# Shaping a minibinder for a TetR-family regulator

The target is a TetR-family transcriptional regulator from Salinicoccus.

Target sequence: MTEQKNARPLLIESFKMLLPQYPFEKITVQMIAENAGVKRATFYNHFLDKYELFSVILEEELFQAIHTMMEADMERESLKMIFSYFEKNRDFYAQAFQVHGQNSFEAVLRDKMQLFYNKVYDKHGLNLDENLSALTQTVVEMYHASGLVYILEKWITEEPATPAGEVFEAYVYLISNSILDLTSDG

Starting binder: MTPEEFYRSLSRLFGLDDDDVSPAEVEAFVDLIEKLWNGELTEEDKEQLRREFEKMMAIYEERRRRRR

Co-folded model of the target and the binder:
């Protein structure tokens, strides 16, 4: 009798169980492996370190779906799905946002969001003033990615009662209007 | 990853139960994803795919409202 056991999903699920219970800095690779029922060496067969797990989880649980929806011209639906995903996984991501420093969760998420905007702009074109040399496509991508990450972090960590759909609409409204459009001096 | 694996990922994301989508509907969705990845998705197929995503999202949203 042959049993195939894929340790990778077990390790991911182990980390997802541990993060809400312990400060990230206290979660060791050994703890993740033991909780998954595998050896520490098995972890390193799949991942470089525990920080990589954030990128892996985001990619597999959210960004693969986003990339597929984008291929089908579903940009608005993709953006809405981001908010629904974070709402569904609030307890995990509230703890993830507490991971600061060189390998912060914010930086990992921002890199993924920058790629999302890169695909939007590559597909539809970005009409930039050629005389504004400081305003490159990369700058625009990071500007919007940083703003989206800020909204997600604030919402997930500070405003738990607001439904995902409402936050999504507020975000779209914010990015669709200039600060001058939002002021009362109009 | 395969179209079936992609469906399972979405099912987890939207919190779908086995009763929310029939086996025939799952197979139809999987066929649309396969067409998409092979570059064979027609405009009619794209609209059907959009409806399926919106349906999944609507199921999720309805369940979140009931928990409030």
């Amino acid at each position: 009798m042959t049993e195939q056991k894929n340790a990778r999903p077990l390790l991911i699920e182990s980390f997802k169980m541990l993060l809400p219970q312990y400060p990230f800095e206290k979660i060791t690779v050994q703890m993740i492996a033991e909780n998954a029922g595998v050896k520490r060496a098995t972890f390193y067969n799949h991942f470089l370190d525990k920080y990589e797990l954030f990128s892996v989880i985001l990619e597999e649980e959210l960004f693969q779906a986003i990339h597929t929806m984008m291929e089908a011209d579903m940009e608005r639906e993709s953006l809405k799905m981001i908010f629904s995903y974070f709402e569904k996984n609030r307890d995990f991501y509230a703890q993830a946002f507490q991971v600061h420093g060189q390998n912060s969760f914010e930086a990992v998420l921002r890199d993924k969001m920058q790629l999302f905007y890169n695909k939007v702009y590559d597909k539809h074109g970005l009409n930039l003033d050629e005389n504004l040399s400081a305003l490159t496509q990369t700058v625009v991508e990071m500007y919007h990615a940083s703003g989206l990450v800020y909204i997600l972090e604030k919402w997930i960590t500070e405003e738990p009662a607001t439904p995902a759909g409402e936050v999504f609409e507020a975000y779209v409204y914010l990015i669709s209007n200039s600060i001058l459009d939002l002021t009362s001096d109009g | 990853m395969t179209p079936e694996e992609f469906y399972r990922s979405l099912s987890r994301l939207f919190g779908l139960d086995d009763d929310d989508v029939s086996p025939a509907e799952v197979e139809a969705f999987v066929d649309l994803i396969e067409k998409l990845w092979n570059g064979e998705l027609t405009e009619e197929d794209k609209e059907q795919l959009r409806r399926e995503f919106e349906k999944m999202m609507a199921i999720y949203e309805e369940r979140r409202r009931r928990r409030r």

All structures and binding outcomes here are computational predictions, and none has been measured.

## Step 1

Problem: How do the binder replacements L13I/L49Y, in helices 1 and 3, fare?

Solution: They underperform in silico, so the starting design remains the incumbent. Binder Leu13 rests against target Met81 and Tyr85, while Leu49 skims target Ala72 and Met74. Tyrosine may be too bulky there, but the variant cannot be placed reliably.

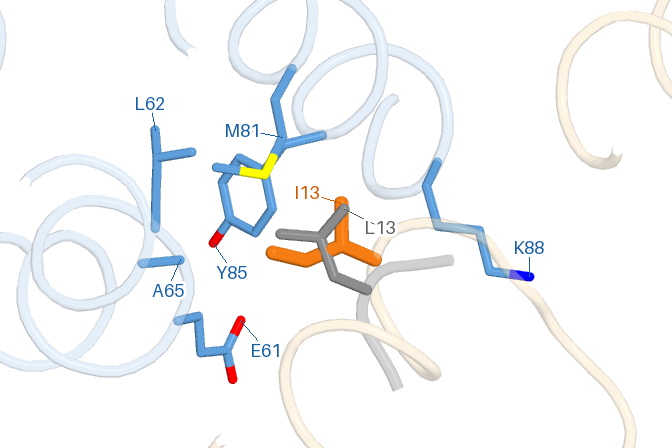
L13I near target Met81 and Tyr85, with the old side chain gray, the new one orange and target residues blue. The close-ups each come from a single predicted structure, whose polar contacts are dashed; the text follows the consensus of the predictions, so the two can differ.

## Step 2

Problem: What follows from S9W/F53M, in helices 1 and 3?

Solution: Predicted affinity decreases. Unlike serine, binder Trp9 lies against target Glu61 and hydrogen-bonds to its backbone. Binder Met53 keeps phenylalanine's partners, target Met69 and Met74. These contacts leave the loss unexplained.

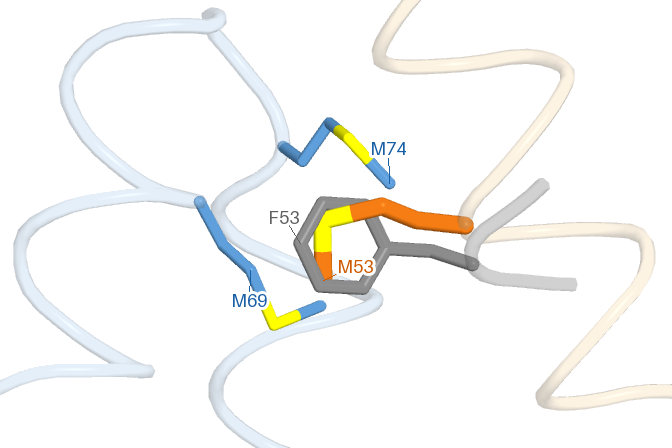
F53M beside target Met69 and Met74.

## Step 3

Problem: What does F14H/I33A/K46M, one replacement per helix, do?

Solution: It brings a large predicted loss, with no dependable pose. Binder Phe14 had covered target Met81, Ile33 had grazed target Thr68, and Lys46 had paired with target Asp73. Reduced hydrophobic bulk and the missing charge could both contribute.

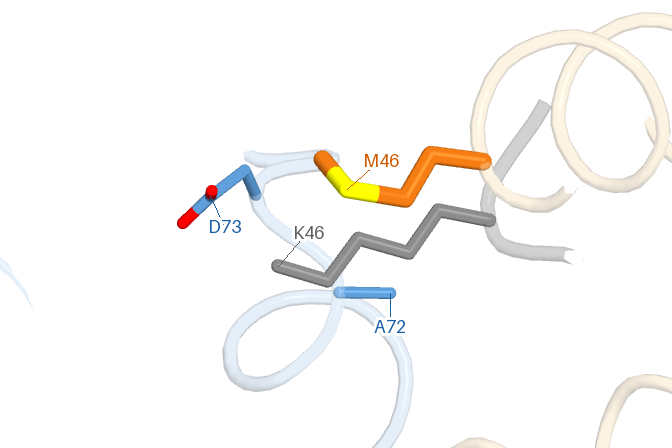
K46M beside target Ala72 and Asp73.

## Step 4

Problem: How does R12E/L13P/E61R, in helices 1 and 3, compare?

Solution: It underperforms badly in silico, and its placement is uncertain. Proline probably distorts helix 1 where it meets target Met81 and Tyr85. The charge reversals may also put glutamate near target Lys88 and turn a salt bridge with target Lys80 into repulsion.

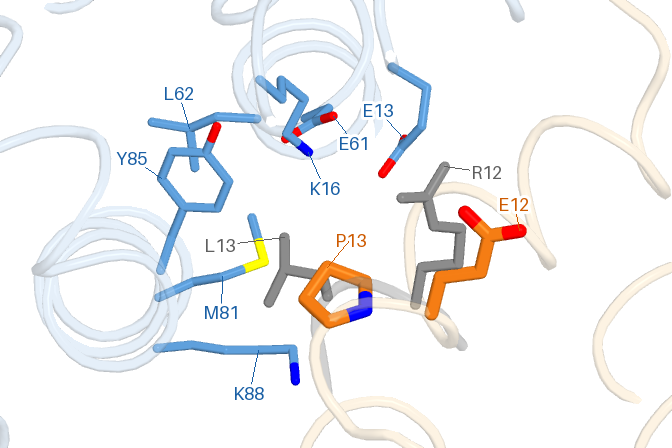
R12E/L13P laid onto the incumbent's pose, near target Met81, Tyr85 and Lys88.

## Step 5

Problem: Which way does F6N/M57Y, in helices 1 and 3, move predicted affinity?

Solution: It decreases. Binder Phe6 sat on target Ala65 and Thr68, whereas the smaller, polar asparagine makes only glancing contact. Binder Tyr57 keeps target Lys80 but loses Met81, and binder Glu61 loses its salt bridge. Poorer hydrophobic coverage is a plausible cause.

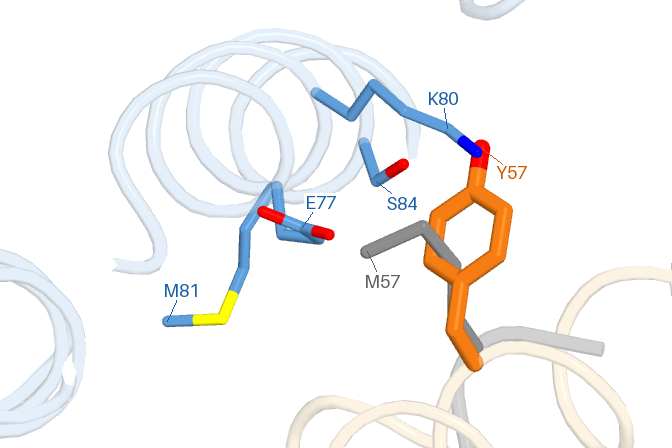
M57Y near target Lys80 and Met81.

## Step 6

Problem: What happens with L10F/Y60E/R64L, in helices 1 and 3?

Solution: The result is a predicted loss. Binder Tyr60 lay along target Ser84 and Lys88, hydrogen-bonding to their backbones and to target Glu87; glutamate holds none of these contacts. Binder Leu64 gives up arginine's salt bridge to that same Glu87, while Phe10 stays as loosely engaged as leucine was.

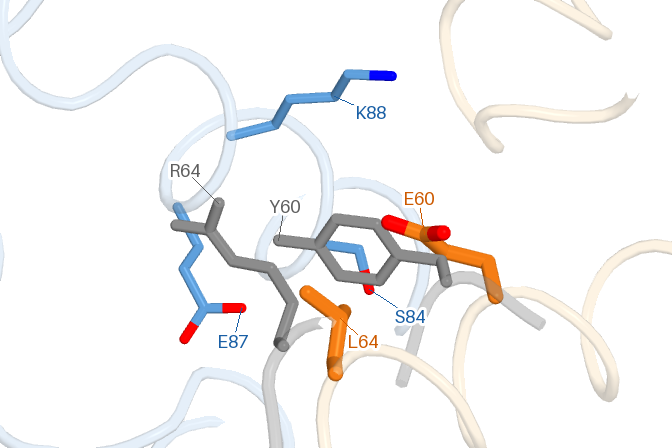
Y60E/R64L near target Ser84, Glu87 and Lys88.

## Step 7

Problem: What comes of A28E/Q48A/M57L, in helices 2 and 3?

Solution: Predicted affinity is essentially unchanged, and the incumbent stays. Binder positions 28 and 48 make no lasting target contact before or after. The pose shifts, and position 57 trades target Lys80 and Met81 for Glu77; new packing elsewhere may compensate.

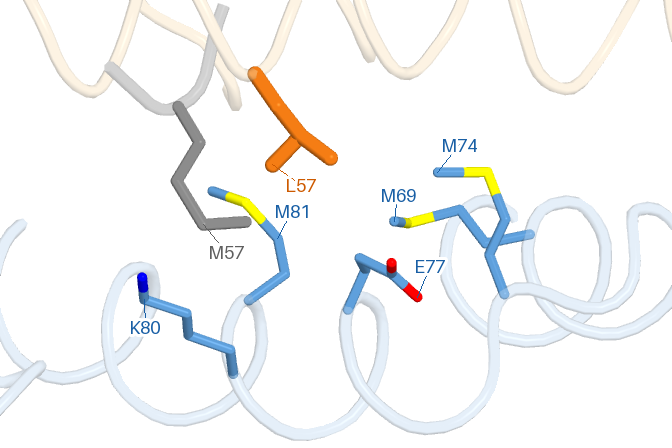
M57L near target Glu77, Lys80 and Met81.

## Step 8

Problem: How does F14E/L36H/R68S, in helix 1, helix 2 and the tail, perform?

Solution: Predicted affinity decreases sharply, and no credible pose emerges. Binder Phe14 had contacted target Met81, Leu36 target Thr68, Glu71 and Ala72, and Arg68 target Ala161 and Pro163. Burying polar groups in place of the two hydrophobic side chains is probably costly.

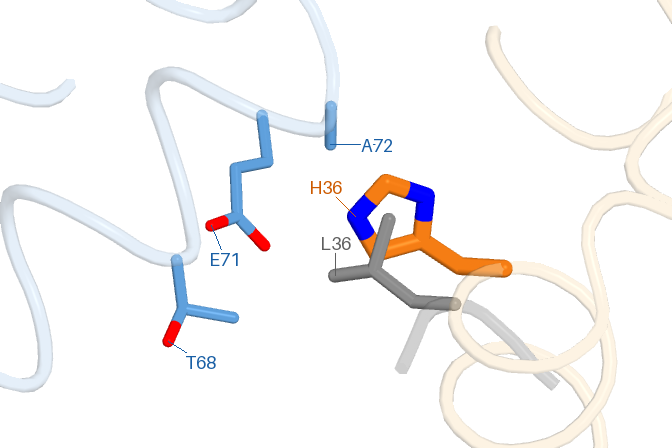
L36H beside target Thr68, Glu71 and Ala72.

## Step 9

Problem: What is the effect of S9A/R12W/R50N, in helices 1 and 3?

Solution: A large predicted loss follows, leaving the pose unresolved. Binder Ser9 and Arg12 were peripheral, but Arg50 leaned on target Met74 and formed a salt bridge with target Glu77. Short, neutral asparagine seems ill suited to that double role, though its effect is not isolated.

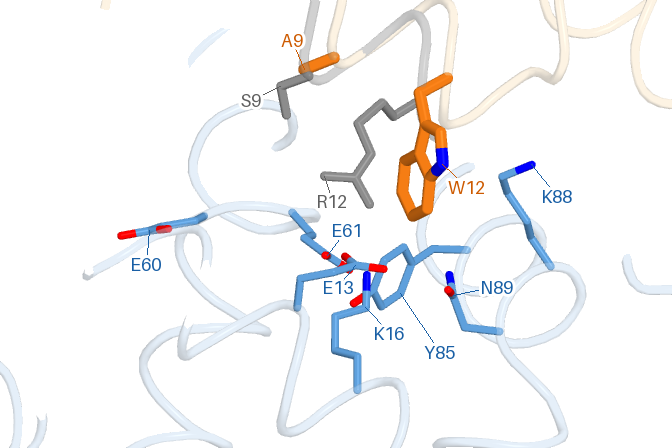
S9A/R12W near target Glu60, Glu61 and Lys88.

## Step 10

Problem: Where does R12M/K46E/R68M, in helix 1, helix 3 and the tail, lead?

Solution: The variant underperforms in silico. Binder Glu46 faces target Asp73 with a like charge where lysine made a salt bridge, and Met68 lets go of target Ala161 and Pro163. A new hydrogen bond from binder Met12's backbone to target Lys88 apparently cannot compensate.

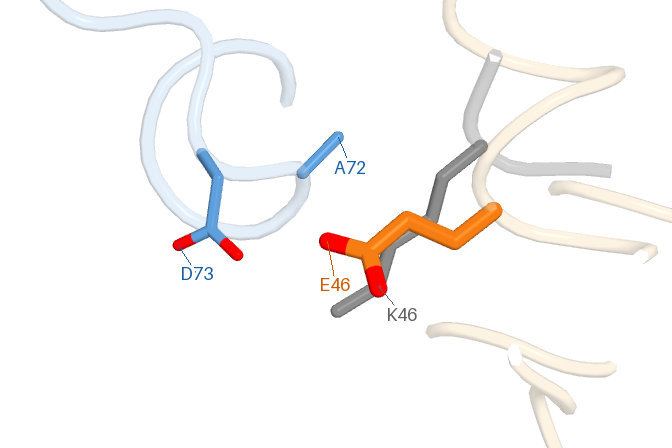
K46E beside target Ala72 and Asp73.

## Step 11

Problem: How does F14V/L36N, in helices 1 and 2, fare?

Solution: It gives a predicted loss and cannot be positioned with confidence. Valine may fall short of target Met81, which phenylalanine reached, and asparagine may poorly replace leucine's nonpolar surface against target Thr68 and Ala72.

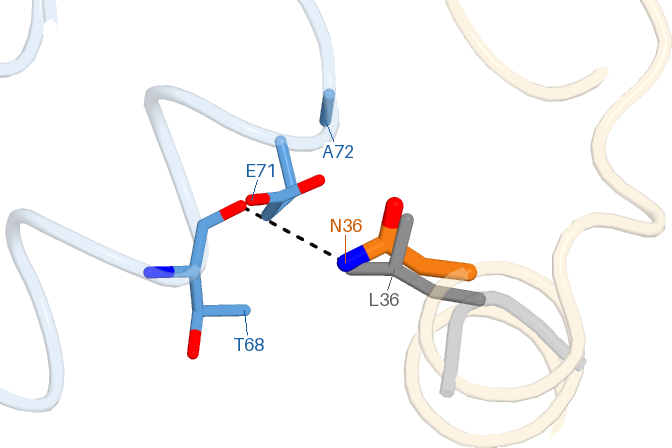
L36N beside target Thr68, Glu71 and Ala72.

## Step 12

Problem: What does L13I/L41I/E54Q, in helix 1, a loop and helix 3, do?

Solution: It outperforms in silico and becomes the incumbent. Binder Glu54 sat near the like-charged target Glu77; neutral glutamine hydrogen-bonds to it instead, although binder Arg50 loses its salt bridge there. Binder Ile13 retains target Met81 and Tyr85, and position 41 stays off the interface. Relieved repulsion is a likely explanation, but all three replacements arrive, and carry forward, together.

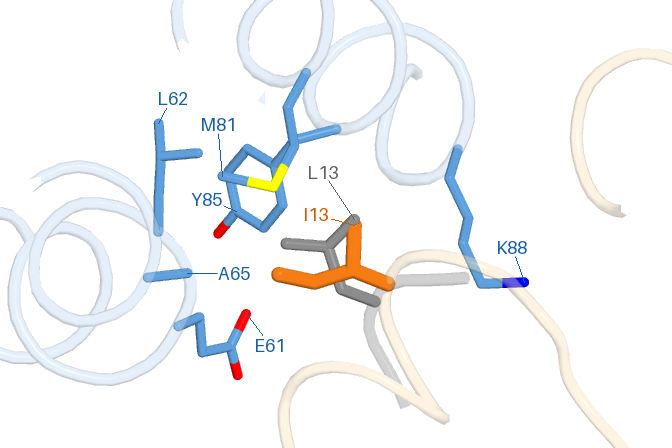
L13I near target Leu62, Met81 and Tyr85.

## Step 13

Problem: How does K46Y/R64N, toward opposite ends of helix 3, compare?

Solution: Predicted affinity decreases steeply. Binder Tyr46 still contacts target Ala72, but the salt bridge to target Asp73 is gone. Binder Asn64 scarcely reaches target Glu87, surrendering both packing and charge pairing. The helix plausibly loses an anchor at each end.

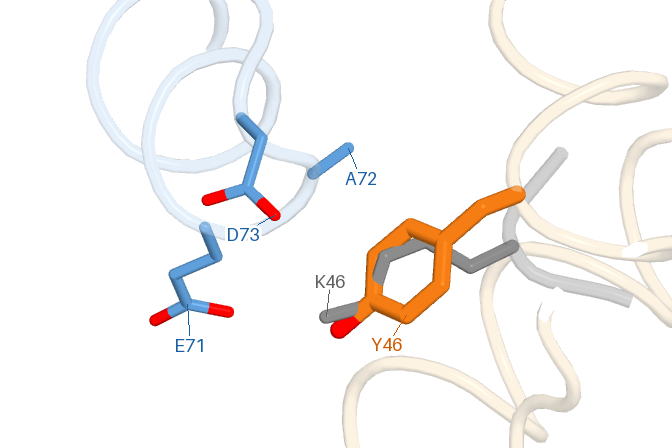
K46Y beside target Glu71, Ala72 and Asp73.

## Step 14

Problem: What results from L10K/F14V/M57Q, in helices 1 and 3?

Solution: The predicted loss is large, with no trustworthy pose. Binder Leu10 and Phe14 had faced target Met81, and Met57 had lain against target Glu77 and Lys80. Adding charge and polarity while removing a ring probably spoils this hydrophobic cluster.

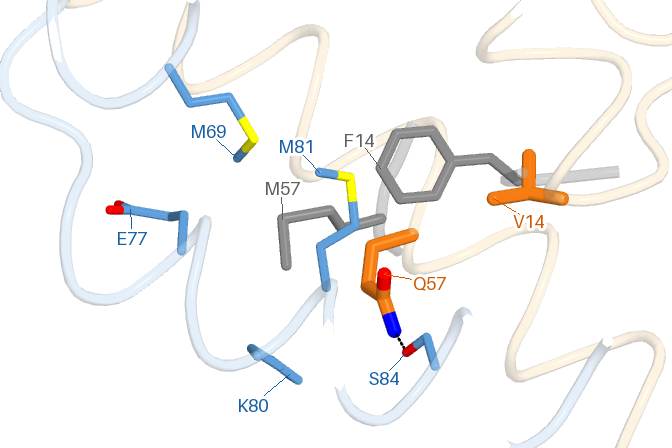
F14V/M57Q near target Glu77, Lys80 and Met81.

## Step 15

Problem: What happens with R12K/F53V, in helices 1 and 3?

Solution: A large predicted gain makes this the incumbent. Binder Lys12, like arginine, only brushes target Lys88. Binder Val53 keeps target Met74 but releases Met69, which binder Phe6 now reaches. Binder Leu10 also settles onto target Met81, and Ile13 onto target Leu62. Compact valine may let helix 1 seat better than phenylalanine or methionine allows, although R12K could contribute.

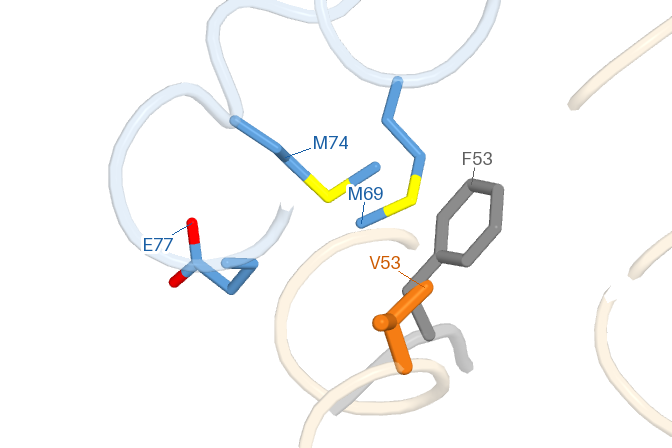
F53V near target Met69, Met74 and Glu77.

## Step 16

Problem: Which way does S9T/N38R/R64M, one replacement per helix, move predicted affinity?

Solution: It increases, and all three join the incumbent. Binder Thr9 remains marginal, near target Glu60, Glu61 and Ala65, and position 38 still has no stable target partner. Binder Met64 loses arginine's salt bridge but stays against target Glu87, suggesting that reach matters more than charge here. The contacts do not account for the gain.

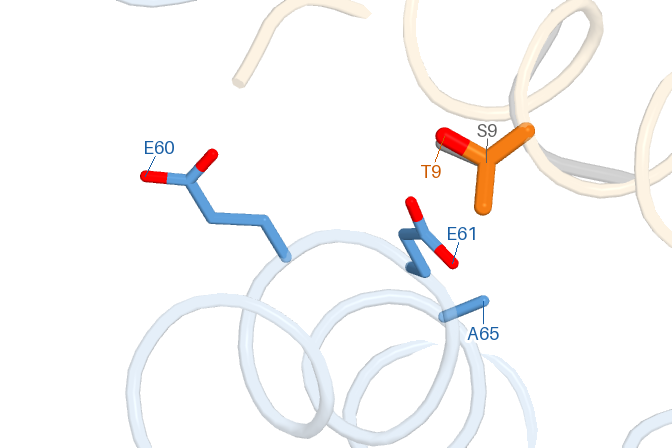
S9T near target Glu60, Glu61 and Ala65.

## Step 17

Problem: How does K46R/E61Q/M64A, all in helix 3, perform?

Solution: It underperforms in silico. Binder Arg46 keeps the salt bridge to target Asp73 and adds hydrogen bonds to the backbone of target Glu71 and Ala72. However, binder Gln61 forfeits the salt bridge to target Lys80, and Ala64 hardly reaches target Glu87. Those losses may outweigh the new bonds.

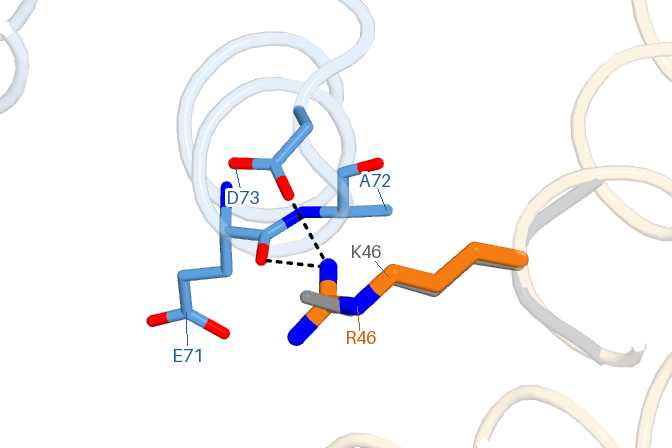
K46R beside target Glu71, Ala72 and Asp73.

## What this target wants

The best design comes from step 16. It carries S9T/R12K/L13I/N38R/L41I/F53V/E54Q/R64M and far outperforms the start in silico, with a confidently modelled interface.

Final binder: MTPEEFYRTLSKIFGLDDDDVSPAEVEAFVDLIEKLWRGEITEEDKEQLRREVQKMMAIYEERMRRRR

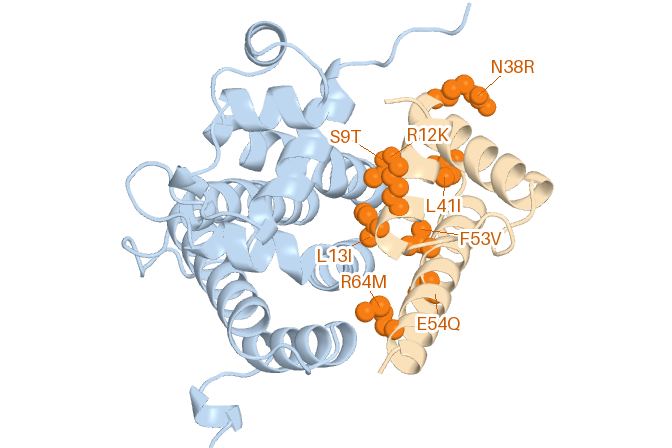
The final complex, with the target pale blue, the binder pale orange and side chains that differ from the start as orange spheres.

The predictions favor a hydrophobic center. Binder Leu10, Ile13, Phe14 and Met57 surround target Met81, Phe6 covers target Ala65, Thr68 and Met69, and Leu49 and a compact Val53 meet target Met74. Binder Leu36 and Trp37 extend the packing across target Thr68, Glu71 and Ala72.

Around the rim, they favor complementary polar partners: binder Lys46 for target Asp73, Arg50 and neutral Gln54 for target Glu77, and Glu61 for target Lys80. Binder Tyr60 supplies a ring and hydrogen bonds around target Ser84, Glu87 and Lys88, while position 64 appears to need a long side chain, not necessarily a charged one.

They disfavor acidic side chains facing target Asp73 or Glu77, proline within helix 1, polar replacements in the hydrophobic center, and short side chains at binder positions 14, 50 and 64. Because every step combines replacements, these preferences for single positions remain inferences.